Client: This site on a Leuconostoc cell wall-associated hydrolase (invasion-associated protein) mixes greasy side chains, polar groups and acidic loops. How can a minibinder cover the grease without stranding the polar groups?

The target is: MVTLQAADLLFVRNQHDGMDDAIAAATGDYVHVGIVVDETHVIHASPKYGVATQTLAQFLSDSPHPDLYRPEIQKHQAENVIAQAKTYEGLSYNKTFYPDGDGIYCSQLVELAFQGMITFPTQPLHFNDDKQEVSDYWQHYYDKLNVAVPINKPGSNPEAMAKDKNLKFIDKL

The starting binder is: QYTFDDVMQLIAEAIAKGGDEERAKKIGQLLWRTRKKFKENKDIYDRVAKALKQGDLDEAIALLEEIERQ

Predicted complex (target, then binder):
């Protein structure tokens, strides 16, 4: 078994609920990401908990069999990643995915935690499926929030993030 | 003059040292919620950074809450 290290990333595949399917239709099979704090703890931004540190066991209970990626950084940089991630702990989840939204979404936490060490690029946000630029799921979602779909606003997503040249795939948990 | 990223780094350093983690997290939350007002409040954010360097977390909180009330 590979040992988890601080600042490792756990990428979660589509769990086939409604939102996961909608995310996957627009971006790809990775739909969530968390940051390893230590061998037994993960910090992540999720709709249910906001920005929160959880035990690895609790994270895996909600998000089974994530893929483990390791950033090419030094140990002291990994400590800074964790410290930076923790400055956001307690904030709500950014449900709108707007760049200026009040909370933080999952890959956005990773962008912020790695600031100064790895720049994860943003790209235009997509909400499409195989038929429409805005899927029925996302149109209904944003109608309930009473805000416009943020098509082409800058953002990140787990699938694109996992492809970053500074990350190395290590194993499946 | 401190940038927004400079102030966030000062909070991260306070957390890494194992100080008053709860107040440091509150400051981080306040910084995030007020970030759209940073450009027009650079003087107050400079005071936040100085308070953080002195370990005066209550002062940093009070300054950021002033911005949030605007």
């Amino acid at each position: 078994m590979v040992t988890l290290q601080a600042a490792d990333l756990l990428f979660v595949r589509n769990q086939h609920d409604g939102m996961d399917d909608a995310i996957a239709a627009a971006t790809g099979d990775y739909v969530h990401v968390g940051i390893v704090v230590d061998e037994t703890h993960v910090i992540h931004a999720s709709p249910k908990y906001g920005v929160a540190t959880q035990t690895l066991a609790q994270f895996l209970s909600d998000s089974p069999h994530p893929d483990l990626y390791r950033p090419e950084i030094q140990k002291h940089q990994a400590e800074n990643v964790i410290a930076q991630a923790k400055t956001y702990e307690g904030l709500s989840y950014n449900k709108t995915f707007y760049p200026d939204g009040d909370g933080i979404y999952c890959s956005q936490l990773v962008e912020l935690a790695f600031q100064g060490m790895i720049t994860f690029p943003t790209q235009p946000l997509h909400f499409n499926d195989d038929k429409q630029e805005v899927s029925d799921y996302w149109q209904h979602y944003y109608d309930k929030l009473n805000v416009a779909v943020p098509i082409n606003k800058p953002g990140s997503n787990p699938e694109a993030m996992a492809k970053d040249k500074n990350l190395k795939f290590i194993d499946k948990l | 003059q401190y940038t927004f990223d400079d102030v966030m780094q000062l909070i991260a350093e306070a957390i890494a040292k194992g100080g008053d983690e709860e107040r440091a997290k509150k400051i981080g939350q306040l910084l995030w919620r007020t970030r759209k007002k940073f450009k027009e409040n650079k003087d107050i954010y400079d005071r936040v950074a100085k308070a953080l360097k002195q370990g005066d977390l209550d002062e940093a909180i009070a300054l950021l809450e002033e911005i949030e009330r605007q």

Consultant: Every structure and outcome here is predicted, with no binding measurements behind it. Each mutant is compared with the parent sequence, the best design so far. Residues numbered up to 70 are the binder's; higher numbers are the target's.

Client: Binder Glu21 lies near target Glu89, while Phe38 and Gln54 make no lasting contact. Do E21P, F38M and Q54D together compromise recognition?

Consultant: No, predicted recognition improves, and all three are kept. None of the new residues holds a target contact. Removing repulsion between the glutamates may help, but that mutation is not isolated.

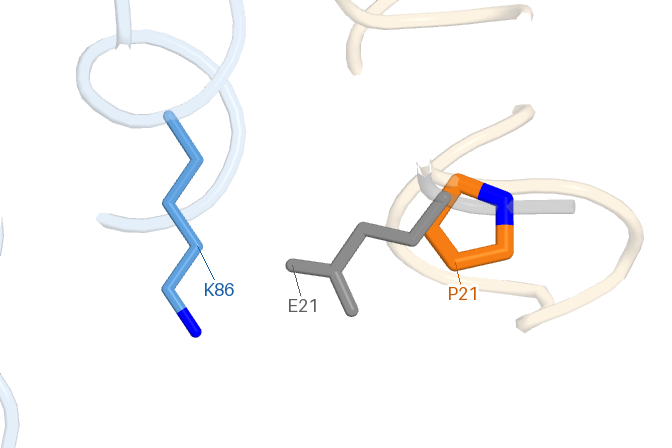
E21P near target Lys86, with the old side chain gray, the new one orange and the target blue. Only one of the repeated predictions is pictured each time, with dashes for its possible hydrogen bonds; only those that persist from model to model count as bonds in the text.

Client: Gln29, in the second helix, hydrogen-bonds to the Glu89 backbone and rests against Leu91. Briefly: Q29H and binding?

Consultant: Improves it, by prediction, so His29 stays. It preserves both contacts and adds Tyr88 and Gly90. The flat ring probably covers more surface while still satisfying the backbone.

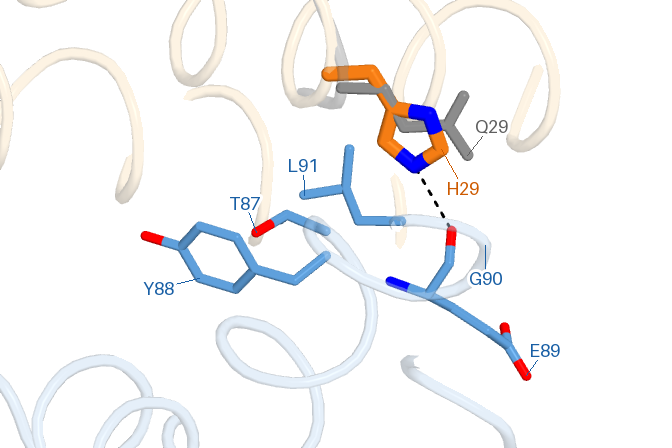
Q29H with target Tyr88, Glu89, Gly90 and Leu91.

Client: Trp32 nestles among Tyr88, Leu91, Ile104, Gln108 and Leu112, and hydrogen-bonds to the Gly103 backbone. Does W32M strengthen or weaken the complex?

Consultant: Weakens it greatly in the model. Methionine retains the hydrophobic partners but loses Gln108 and the hydrogen bond, while first-helix contacts shift. Those changes may be costly in this parent sequence, which keeps Trp32.

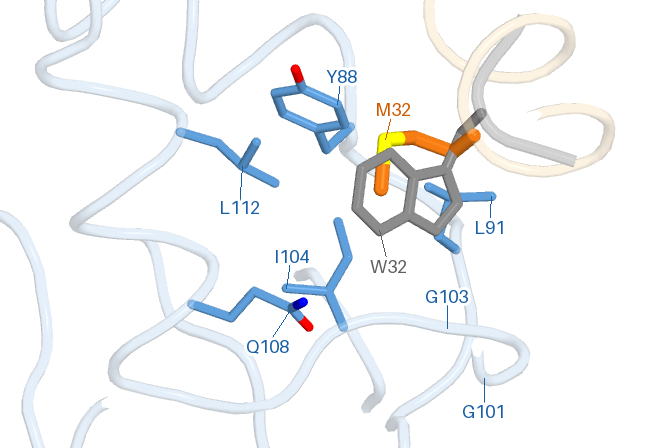
W32M with target Tyr88, Leu91, Gly103, Ile104, Gln108 and Leu112.

Client: Asp5 hydrogen-bonds to Gln115, Met8 lies against Thr87 and Tyr88, and Arg35 bonds to the Pro99 and Gly101 backbone beside Asp100. If we introduce D5S, M8S and R35L, should we expect improvement?

Consultant: No, expect a steep decline, with no reliable placement of the binder. Serine offers little hydrophobic surface and leucine's side chain cannot hydrogen-bond, but the blame cannot be divided.

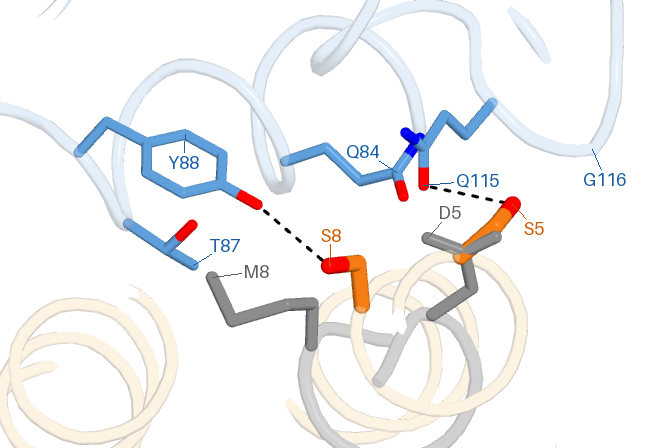
M8S and D5S with target Thr87, Tyr88 and Gln115.

Client: Ile15, in the first helix, meets Lys86 and Thr87. Does I15W compromise recognition?

Consultant: Yes, predicted recognition is compromised. Tryptophan keeps both neighbors and adds Ala83, so lost contacts do not explain it. Its bulk may fit poorly against the target helix.

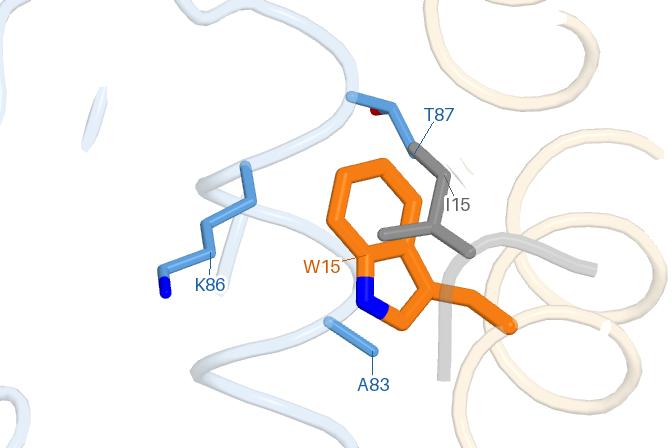
I15W with target Ala83, Lys86 and Thr87.

Client: Gln9 hydrogen-bonds to Asn80, and Arg35 holds the Pro99 to Gly101 loop. Briefly: Q9R plus R35N, and binding?

Consultant: Severely impairs it in the prediction, leaving no trustworthy arrangement. Asparagine may be too short to replace arginine at that loop, though Q9R could also be responsible.

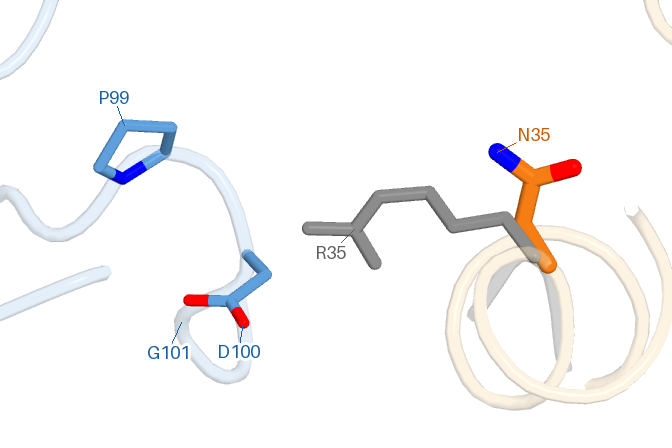
R35N with target Pro99, Asp100 and Gly101.

Client: Ala12 sits against Ala83 and Gln84. Does A12S strengthen or weaken the complex?

Consultant: It is predicted to weaken it. Serine only grazes Gln84, and the Gln9 bond to Asn80 and the Ile15 contact with Thr87 disappear. A hydroxyl probably suits this close approach between helices less well than a plain methyl.

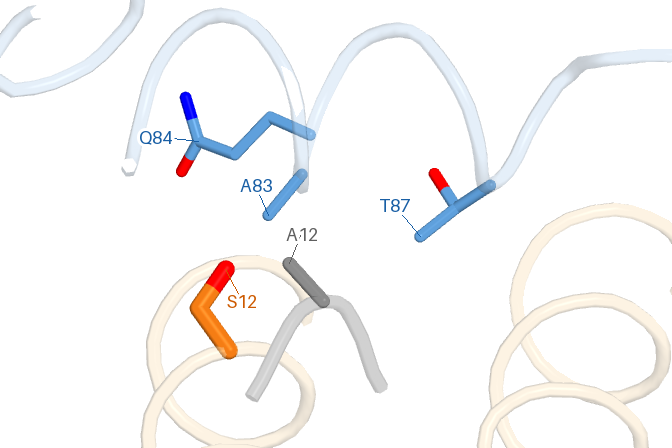
A12S with target Ala83, Gln84 and Thr87.

Client: Ala16 just brushes Ala83. If we introduce A16Q, should the binder improve?

Consultant: Yes, improvement is expected, and Gln16 joins the parent sequence. It reaches Asn80 and hydrogen-bonds to it. That amide pairing apparently outweighs looser contact of Ile11 and Ile15 with Thr87.

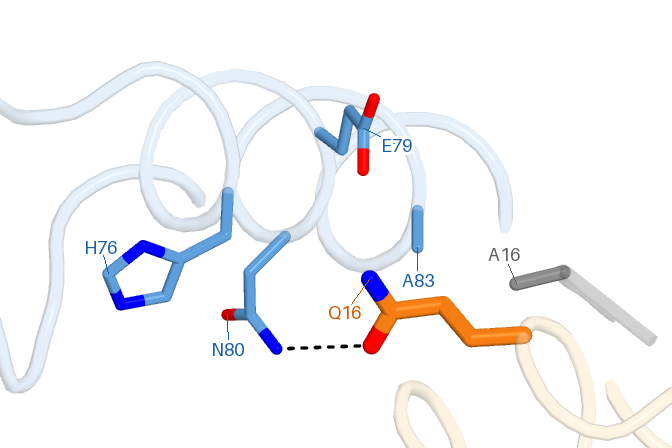
A16Q with target Asn80 and Ala83.

Client: Asp5 now lies against Gln115, with a backbone hydrogen bond between them. Does D5S alone compromise recognition?

Consultant: Yes, modelled recognition suffers. Serine still touches and hydrogen-bonds to Gln115, while Ala12 loses Gln84. The local contacts offer no clear explanation.

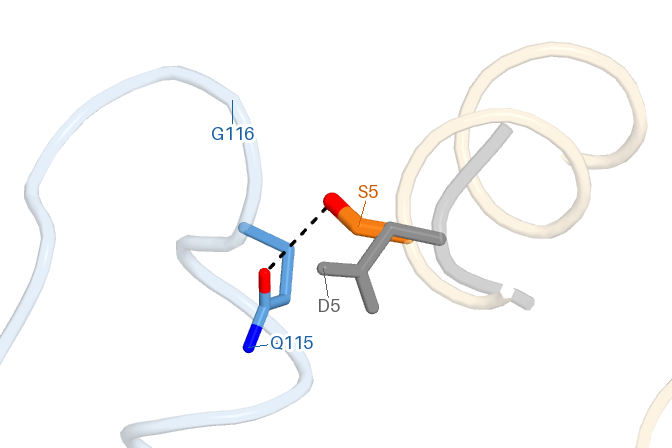
D5S with target Gln115 and Gly116.

Client: Gln16 has its hydrogen bond to Asn80. Briefly: Q16H and binding?

Consultant: Impairs predicted binding sharply. Histidine leaves Asn80 for Glu79, and contacts regained at Thr87 and Gln115 do not compensate. The ring likely cannot match the reach and bonding geometry of a flexible amide.

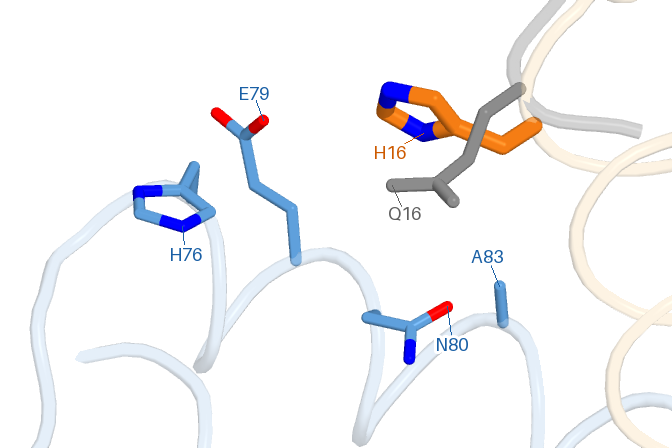
Q16H with target Glu79 and Asn80.

Client: Gln16 meets Asn80, Arg35 binds the loop backbone, and Lys36 touches Asp100. Do Q16S, R35Q and K36Q strengthen or weaken the complex?

Consultant: They weaken the computed complex drastically, and no dependable binding position emerges. Shortening residue 16 and removing positive charge beside an acidic loop could both matter. Every mutant replacing Arg35 has fared this way, though always with other mutations alongside.

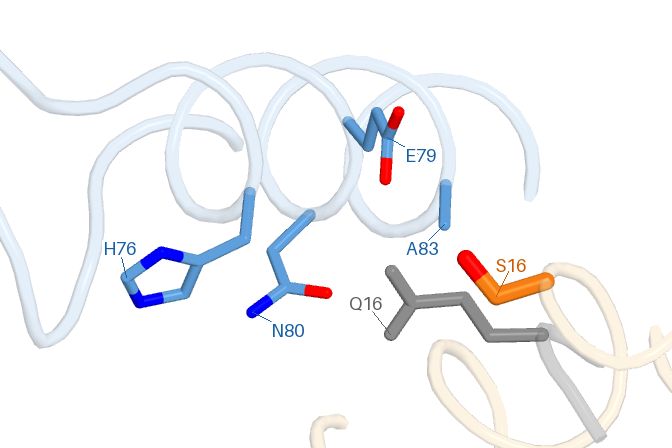
Q16S with target Asn80 and Ala83.

Client: Ile11 skims Thr87, and Lys39 has no persistent partner. With I11V and K39R, should we expect a better binder?

Consultant: Yes, improvement is expected, and both carry forward. Val11 still only skims Thr87 and Arg39 stays unpaired, but Lys36 gains a salt bridge to Asp100. The benefit may be indirect and cannot be assigned to either mutation.

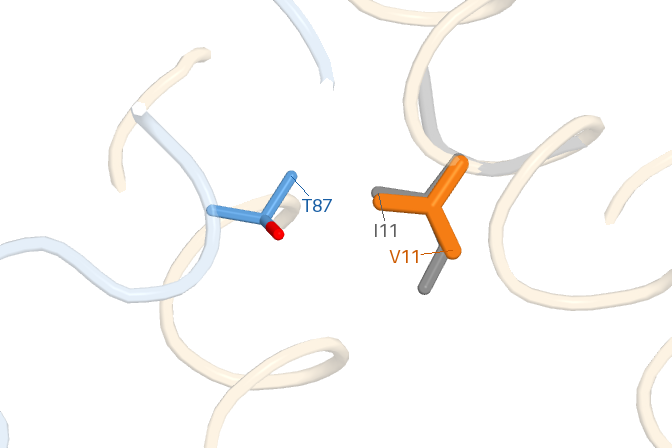
I11V with target Thr87.

Client: Val11 has just that light touch on Thr87. Does V11H compromise recognition?

Consultant: Yes, in the prediction. Histidine only brushes Thr87 and Tyr88. Met8 leaves both for Gln115, and Gln9 finds the Gly116 backbone. The first helix seems to shift without giving the ring a polar partner.

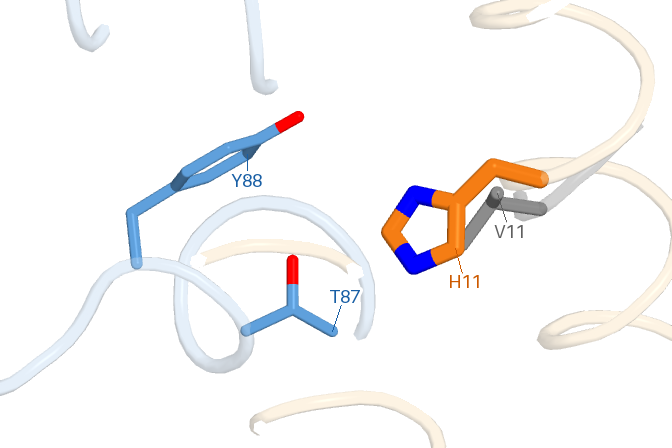
V11H with target Thr87 and Tyr88, the old binder overlaid on the new pose.

Client: Val11 grazes Thr87, Ile15 grazes Ala83 and Thr87, and Trp32 occupies the Tyr88 patch, bonded to Gly103. Briefly: V11H, I15V and W32M together, and binding?

Consultant: They improve predicted binding and enter the parent sequence, although V11H and W32M each hurt alone. His11 now hydrogen-bonds to Thr87, Val15 settles against Ala83, Gln84 and Thr87, and Gln9 bonds to Gln115 and the Gly116 backbone. Met32 again keeps the hydrophobic contacts without Gly103 or Gln108. Perhaps the smaller side chains let the helices reseat so histidine finds its partner, but the credit belongs to the combination.

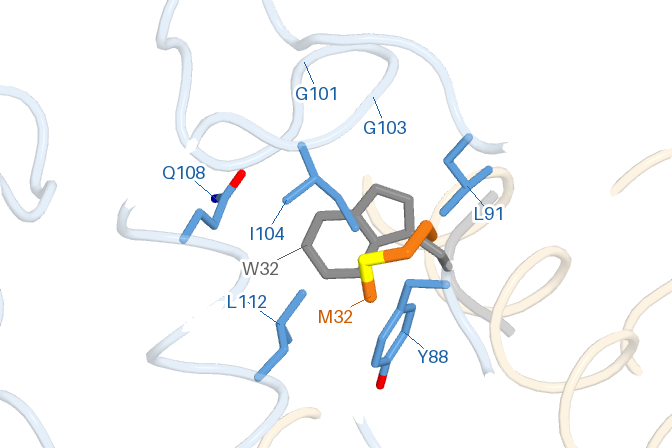
W32M with target Tyr88, Leu91, Ile104 and Leu112.

Client: Val15 has those helix contacts, while Gln16 touches Asn80 and now hydrogen-bonds to Gln84. Do V15I and Q16I strengthen or weaken the complex?

Consultant: They weaken it greatly, by prediction. Ile15 keeps valine's neighbors. Ile16 touches Asn80 but cannot bond to Gln84, and Lys25 loses its bond to the Glu89 backbone. Losing the amide would fit the other results at position 16, though added bulk at 15 may contribute.

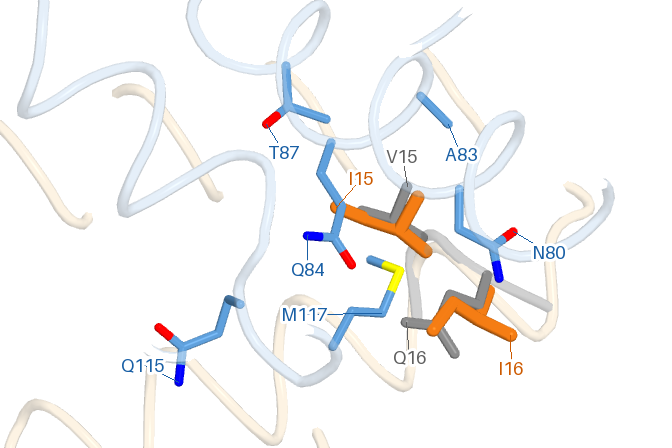
V15I and Q16I with target Asn80, Ala83, Gln84 and Thr87.

Client: Ala24, in the second helix, lightly touches Thr87. If we introduce A24L, should the binder improve?

Consultant: No, expect no meaningful change, so Ala24 stays. Leucine makes the same faint contact, while Val15 loses Thr87. The extra bulk seems to find nothing useful to cover.

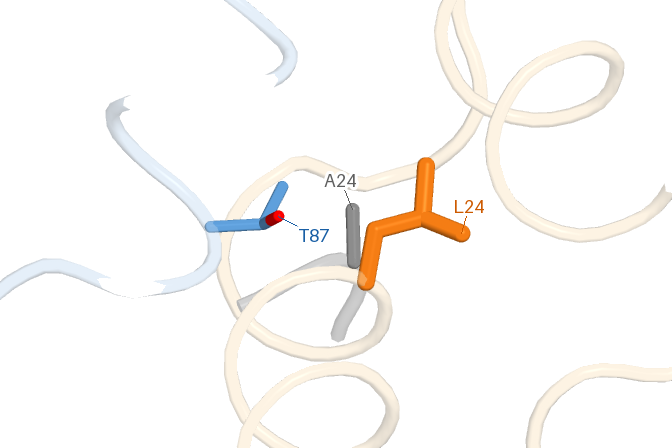
A24L with target Thr87.

Client: Which design is best overall?

Consultant: The mutant that adds V11H, I15V and W32M to the earlier gains. Its predicted interface is confident, and it ranks far above the start.

Its sequence is: QYTFDDVMQLHAEAVQKGGDPERAKKIGHLLMRTRKKMRENKDIYDRVAKALKDGDLDEAIALLEEIERQ

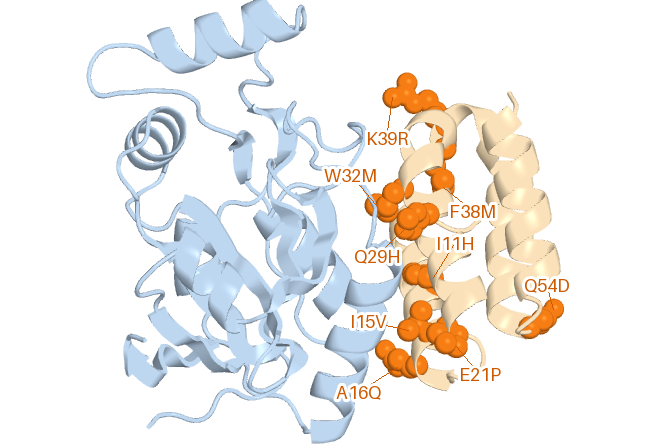
The final complex, with the target pale blue, the binder pale orange and side chains that differ from the start as orange spheres.

Client: What does this target want from a binder?

Consultant: The predictions favor hydrophobic cover flanked by well-placed hydrogen bonds. Met8 meets Tyr88, and residue 32 covers Tyr88, Leu91, Ile104 and Leu112. His29 lies alongside, joining Lys25 in bonding to the Glu89 backbone. Arg35 engages the backbone of Pro99, Gly101 and Gly103, while Lys36 offers positive charge to Asp100 and, in the final design, Asp102.

Along the first helix, they favor Asp5 and Gln9 near Gln115, a small nonpolar Ala12, a compact aliphatic residue at 15, and glutamine at 16 for Asn80 or Gln84. His11 and Met32 are favored as a set with Val15, so avoid introducing either alone. The predictions also argue against serine at 5 or 12, tryptophan at 15 and histidine at 16, and, less directly, against replacing Arg35 or placing an acid beside the target's Glu89.